Redesigning a minibinder against a Xanthomonas pili assembly chaperone

The starting design is a 65-residue minibinder modelled alongside a strand of its target, a Xanthomonas protein containing a pili assembly chaperone N-terminal domain. All structures and binding effects here are computed estimates that await experimental confirmation.

Target sequence: MKPWAAILITTALLCSSPAIAAGRLHVQLEQAAHSAQLPEQATRLQIVAQNDGDQAVELFDQSFPRLNRHGSMMNNVLSVRDASGNEAPYNGIYVNLEGAPEDTYVTIAPGQRLVITVDLQRNYRLKPGQTYTVSLRSPVLHLNRPRAAFADASRDALRAAWQQATANTVHVDAGHPGLTGARGVPARP

Starting design: MELVDVTVEVDKKNNTLTFIGKDKDKKKPLIIRIVSKNISPKFPKMPPKKKVTPEEAKEILDLVF

Predicted starting complex, target first:
């Protein structure tokens, strides 16, 4: 009888596979809640940019809805269409920066979100009683790593590293003015 | 970002307000053009081109921003 000698060579190679640390941007459009006690005819939309990654997201600010202090959009970045597919006229502003050596980014930390609330009736000419389909006109452009990780990169090199995030579509009612003309509670004190 | 050496140009015909200056922190030229095709005549009453102080530039920006 020949015994079988099994030589157990246990080589534990601990290869630490580093997880690739990155930002991960999700963008969602949703109708904002509104109080019946505020007699606003405003059709309010929330745009939520959520970073579900484990590094910062650097959001190109011109690709995302931005508001001035008066609630006007500073670029027409939404598509707002009636039931016939016609675009609602834009009532916001256009801002163009020339000679800037670099683009402007908004940082969203890991696990954090950026929420912008847009008054659609302020920024678009909406017809009362109509339903509108709202979407992003173009994807949100962003970097999935901190701006510091691109030290010394040119503007063109940063743009070449842009990632795109799309969003859902929402349906929003413009409301129908009451025949009484009275609002429930005055919005202004 | 803060603008220095600012000149403001008003083009009421095209509803355009232009700030021509330098970014204080970057020491580089910067031009900001603001166009409002459907907005009220809230552009400032001033000569078509005026060099302004930082305080004046902020007041004019506050009409739009």

In the binder's third strand, Ile31, Arg33 and Val35 form backbone hydrogen bonds with target Glu98, Asn96 and Tyr94. The alternate residues, Leu30, Ile32 and Ile34, rest against target Ala100, Leu97 and Val95. The end of the binder's helix meets the target loop around Arg69. Each design below alters the parent sequence, meaning the best so far.

1. Q: With valine in place of Ile32 and glycine in place of Ser40, is the design expected to keep, gain or lose binding? A: Likely to keep it. The smaller valine still reaches target Leu97, and loop position 40 has no lasting target contact either way. Binder Lys42 now nears the like-charged target Arg122. A tie leaves the parent sequence as it is.

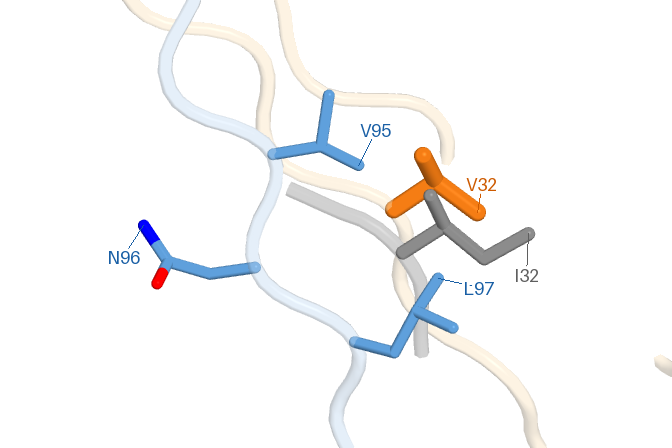
Valine in place of Ile32 near target Val95 and Leu97, with the old side chain gray, the new one orange and target residues blue. Here and below, any dashes link polar atoms that lie close in one sampled model; the text goes by what most predictions agree on, which may be fewer bonds.

2. Q: Is binding increased, decreased or unchanged by methionine in place of Arg33 and leucine in place of Lys37? A: Predicted to decrease, with no reliable pose. Methionine cannot form arginine's salt bridge to target Glu98, while Lys37 only grazes target Tyr90 in the parent sequence. Both changes remove positive charge, but their effects cannot be separated.

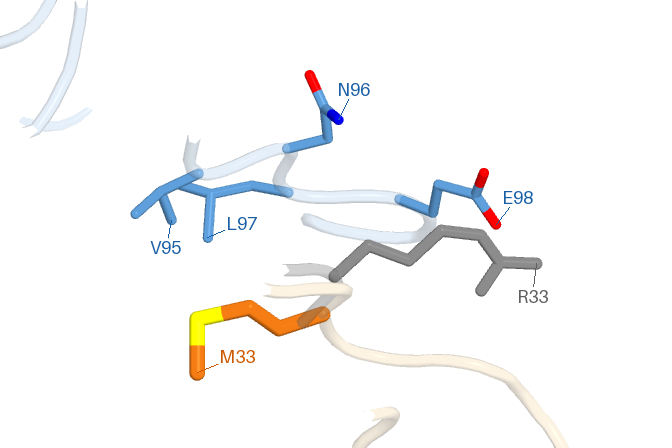
Methionine in place of Arg33, near target Asn96 and Glu98.

3. Q: Would lysine in place of Leu30 and glutamate in place of Ile32 hurt the binder's grip? A: Yes, predicted binding weakens, and the binder's placement becomes uncertain. The original side chains cover target Ala100 and Leu97. Charged groups probably suit this nonpolar patch poorly, since burying them means shedding water with little compensation.

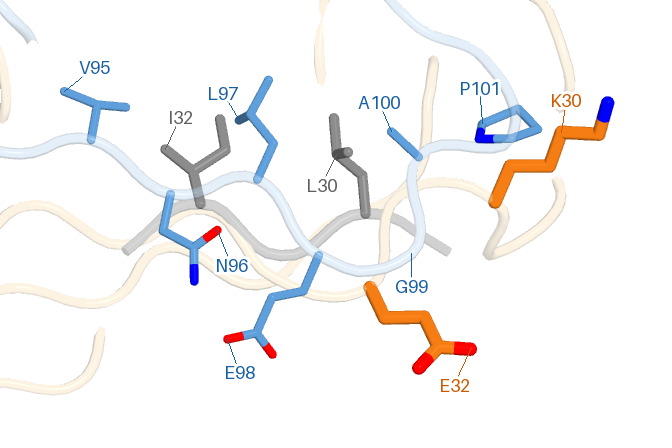
Lysine in place of Leu30 and glutamate in place of Ile32, overlaid on the earlier pose near target Leu97 and Ala100.

4. Q: What happens to complex formation with histidine in place of Pro29 and glutamate in place of Ile32? A: It is predicted to be disfavoured, and no dependable pose emerges. Pro29 only brushes target Gly99, whereas Ile32 lies against target Leu97. A second loss involving Glu32 casts suspicion on that charge, though neither design tests it alone.

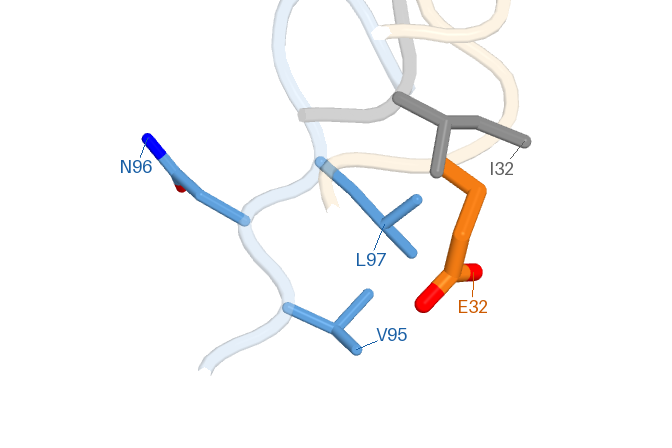
Glutamate in place of Ile32, overlaid on the earlier pose near target Val95 and Leu97.

5. Q: What is the call on glutamate in place of Leu30 and threonine in place of Ile34: keep, cut or indifferent? A: Cut; predicted binding worsens. Both changes add polarity where the parent sequence meets target Ala100 and Val95. Lost hydrophobic contact is a plausible cause, although the new pose is too uncertain to show it.

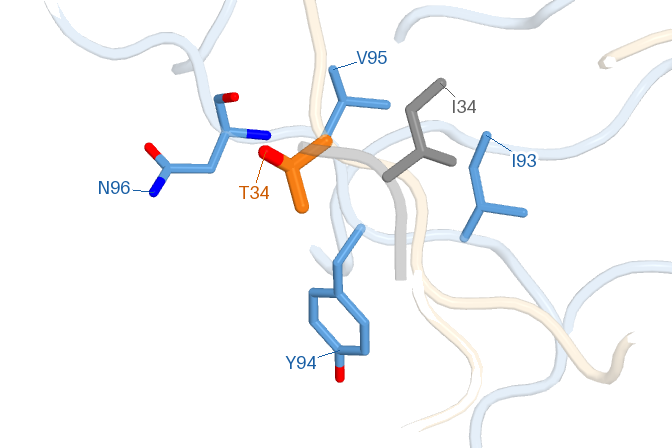
Threonine in place of Ile34, overlaid on the earlier pose near target Ile93 and Val95.

6. Q: Should tyrosine in place of Arg33 and phenylalanine in place of Leu63 keep, gain or lose binding? A: They are expected to keep it. Tyr33 retains the backbone bond to target Asn96 and leans against that residue, perhaps offsetting the lost Glu98 salt bridge. Phe63, like the leucine, only skims the target loop around His70. Binder Lys37 gains a backbone bond to target Gly92, but the parent sequence stays.

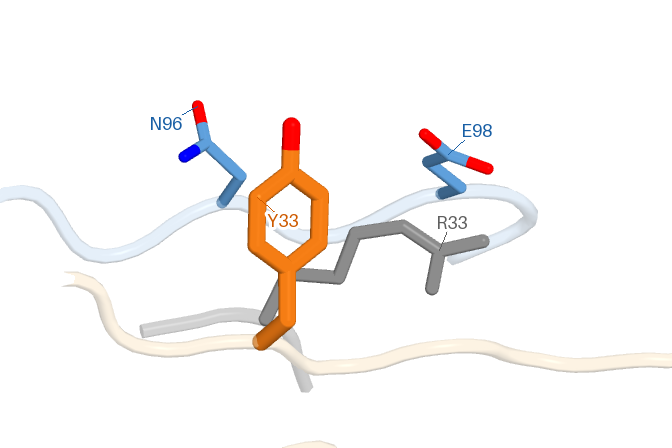
Tyrosine in place of Arg33, near target Asn96 and Glu98.

7. Q: Do proline in place of Arg33 and alanine in place of Asp62 leave binding increased, decreased or unchanged? A: Decreased, by prediction, with the pose unresolved. Proline lacks the amide hydrogen used in strand pairing, so it may disrupt the link to target Asn96. The changes also remove the side chains that form salt bridges with target Glu98 and Arg69.

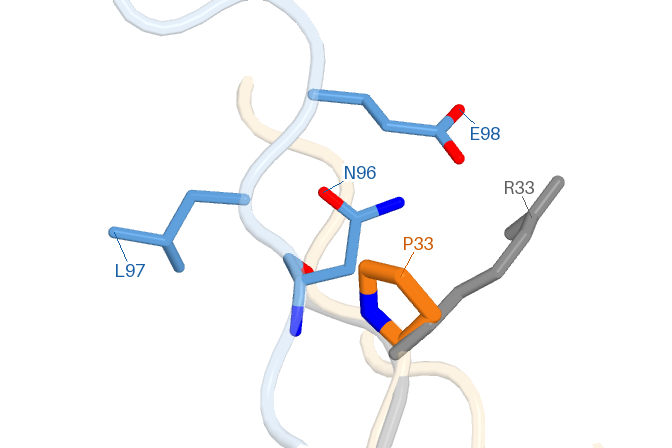
Proline in place of Arg33, overlaid on the earlier pose near target Asn96 and Glu98.

8. Q: Would threonine in place of both Ile31 and Val35 hurt the binder's grip? A: No, it is predicted to improve it. The backbone bonds to target Glu98 and Tyr94 persist. Threonine keeps the branched shape that strands favor, and its hydroxyl may suit this more polar face. Binder Phe65 also shifts from target Val95 to Ile93, and backbone bonds from Val64 to target Asn68 and Phe65 to target Arg69 disappear, so the cause is unclear. This becomes the parent sequence.

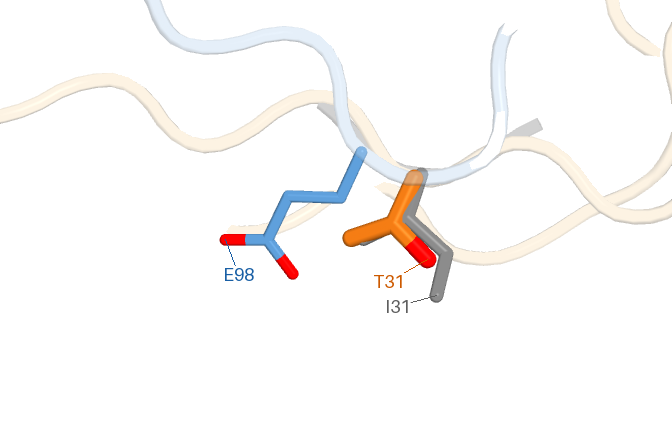
Threonine in place of Ile31, beside target Glu98.

9. Q: How does complex formation respond to tyrosine in place of Leu30 and leucine in place of Phe65? A: It is predicted to be unaffected. Tyr30 keeps contact with target Gly99 and Ala100 and also reaches Leu97. Leu65 trades phenylalanine's contacts with target Asn68 and Ile93 for a backbone bond to Arg69. The rearrangement brings no clear benefit, and this design is set aside.

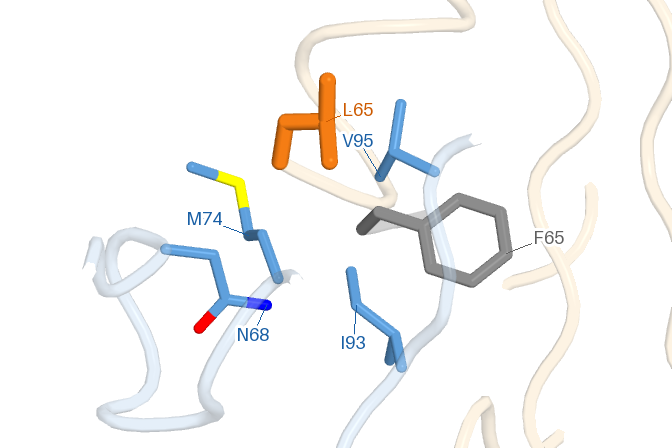
Leucine in place of Phe65 near target Asn68, Met74 and Ile93, with the old binder overlaid on the new pose.

10. Q: Methionine in place of Thr31 and glycine in place of Lys58: keep, cut or indifferent? A: Cut; computed binding worsens. Met31 keeps the backbone bond to target Glu98 and even adds packing there, while position 58 has no stable target contact, so the contacts do not explain the loss. Glycine may destabilize the helix, or methionine may support the strand less well.

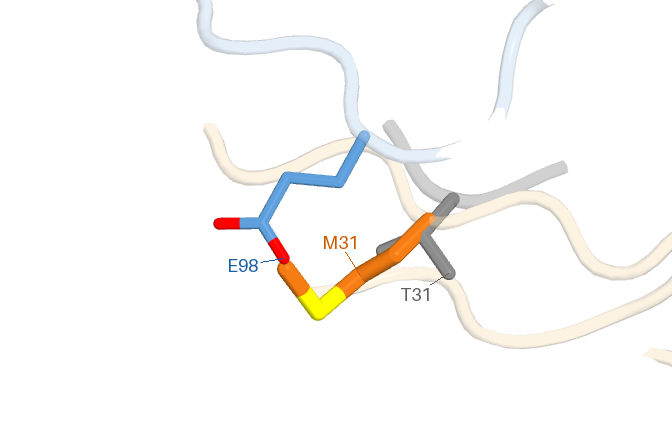
Methionine in place of Thr31, beside target Glu98.

11. Q: With arginine in place of both Leu30 and Lys58, is the design expected to keep, gain or lose binding? A: Likely to lose it. Arg30 still touches target Ala100, adding a hydrogen bond to its backbone and a salt bridge to Asp103, while position 58 remains without a steady partner. These gains may not repay the cost of partly burying a charge.

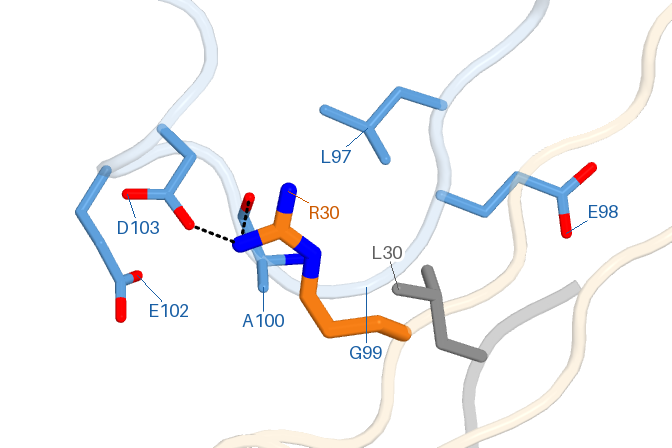
Arginine in place of Leu30, near target Ala100 and Asp103.

12. Q: Is binding increased, decreased or unchanged by aspartate in place of Ser36 and leucine in place of Phe65? A: Predicted to increase greatly. Asp36 settles against target Ile93, which serine only grazes. Leu65 gives up Ile93 and bonds to the backbone of target Arg69, while binder Val64 regains its bond to target Asn68. Since Leu65 also appears in the tie of design 9, Asp36 or the combination may be responsible. Both enter the parent sequence.

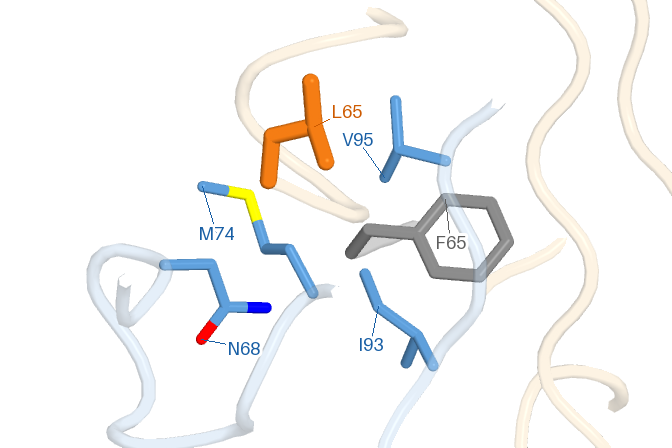
Leucine in place of Phe65 near target Asn68, Ile93 and Val95, with the old binder overlaid on the new pose.

13. Q: Would serine in place of Lys26 and threonine in place of Asn38 hurt the binder's grip? A: No, modelled binding improves. Position 26 has no persistent target contact in either design. Thr38 exchanges asparagine's hydrogen bond to target Asn91 for a backbone bond and packing with Gly92. Binder Lys37 also bonds to Gly92 and meets target Tyr90. This longer pairing may outweigh the lost salt bridge from binder Asp62 to target Arg69. Both changes carry forward.

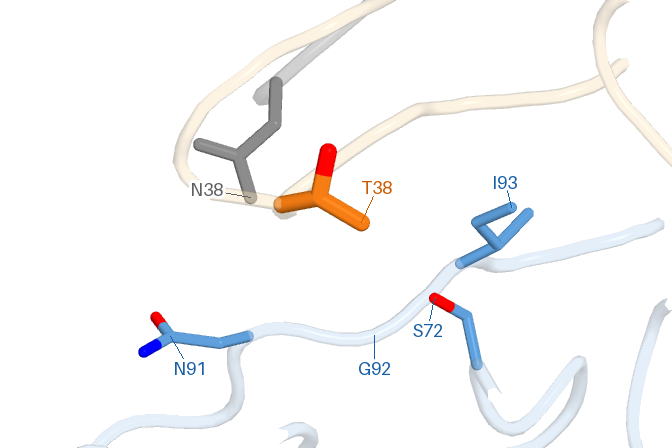
Threonine in place of Asn38, near target Asn91 and Gly92.

14. Q: What do valine in place of Ile34 and arginine in place of Val64 do to complex formation? A: It is predicted to be strongly disfavoured. Val34 still meets target Val95, and Arg64 keeps the backbone bond to target Asn68. Farther away, binder Lys37 loses its packing with target Tyr90 and Asn91, and Thr38 its bond to target Gly92. Either change might shift the binder enough to loosen that end.

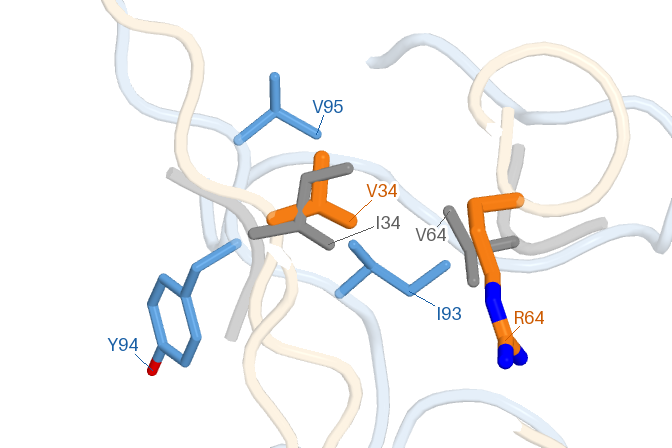
Valine in place of Ile34 and arginine in place of Val64, with target Ile93, Tyr94 and Val95.

15. Q: What is the call on valine in place of Ile32 and isoleucine in place of Thr35: keep, cut or indifferent? A: Indifferent; predicted binding is flat. Val32 again maintains contact with target Leu97, and Ile35 both bonds to and rests against target Tyr94, as threonine does. Binder Asp62 recovers its salt bridge to target Arg69 without evident gain. The parent sequence stands.

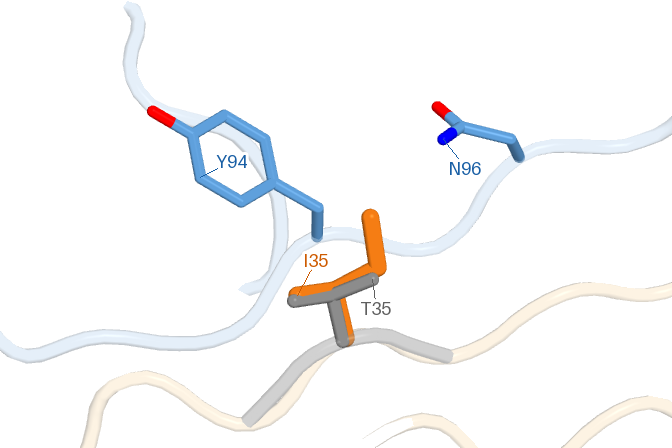
Isoleucine in place of Thr35, near target Tyr94 and Asn96.

The best overall is design 13, which has a confidently modelled interface and is predicted to bind far better than the start. It carries Ser26, Thr31, Thr35, Asp36, Thr38 and Leu65.

Final design: MELVDVTVEVDKKNNTLTFIGKDKDSKKPLTIRITDKTISPKFPKMPPKKKVTPEEAKEILDLVL

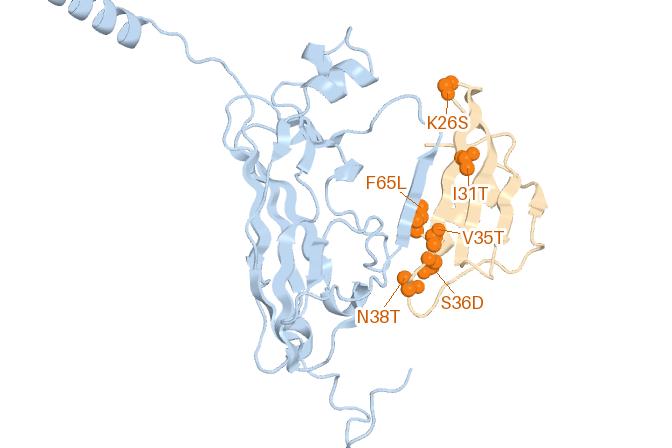
The final complex, with the target pale blue, the binder pale orange and side chains that differ from the start as orange spheres.

The predictions favor a binder strand that pairs with target Glu98, Asn96 and Tyr94 through positions 31, 33 and 35, continuing to Gly92 through Lys37 and Thr38. Binder positions 30, 32 and 34 suit hydrophobic side chains facing target Ala100, Leu97 and Val95. Tyrosine appears tolerated at 30 and valine at 32, while isoleucine remains the safest choice at 34. On the other face, the models favor threonine at 31 and accept arginine or tyrosine at 33 and threonine or isoleucine at 35. Asp36 and Leu65 are favored together, with the binder's tail holding target Asn68 and Arg69 through backbone bonds.

The predictions discourage charge at binder positions 30 and 32, proline or methionine at 33, and smaller side chains at 34. Because every change is tested alongside another, these preferences remain inferences.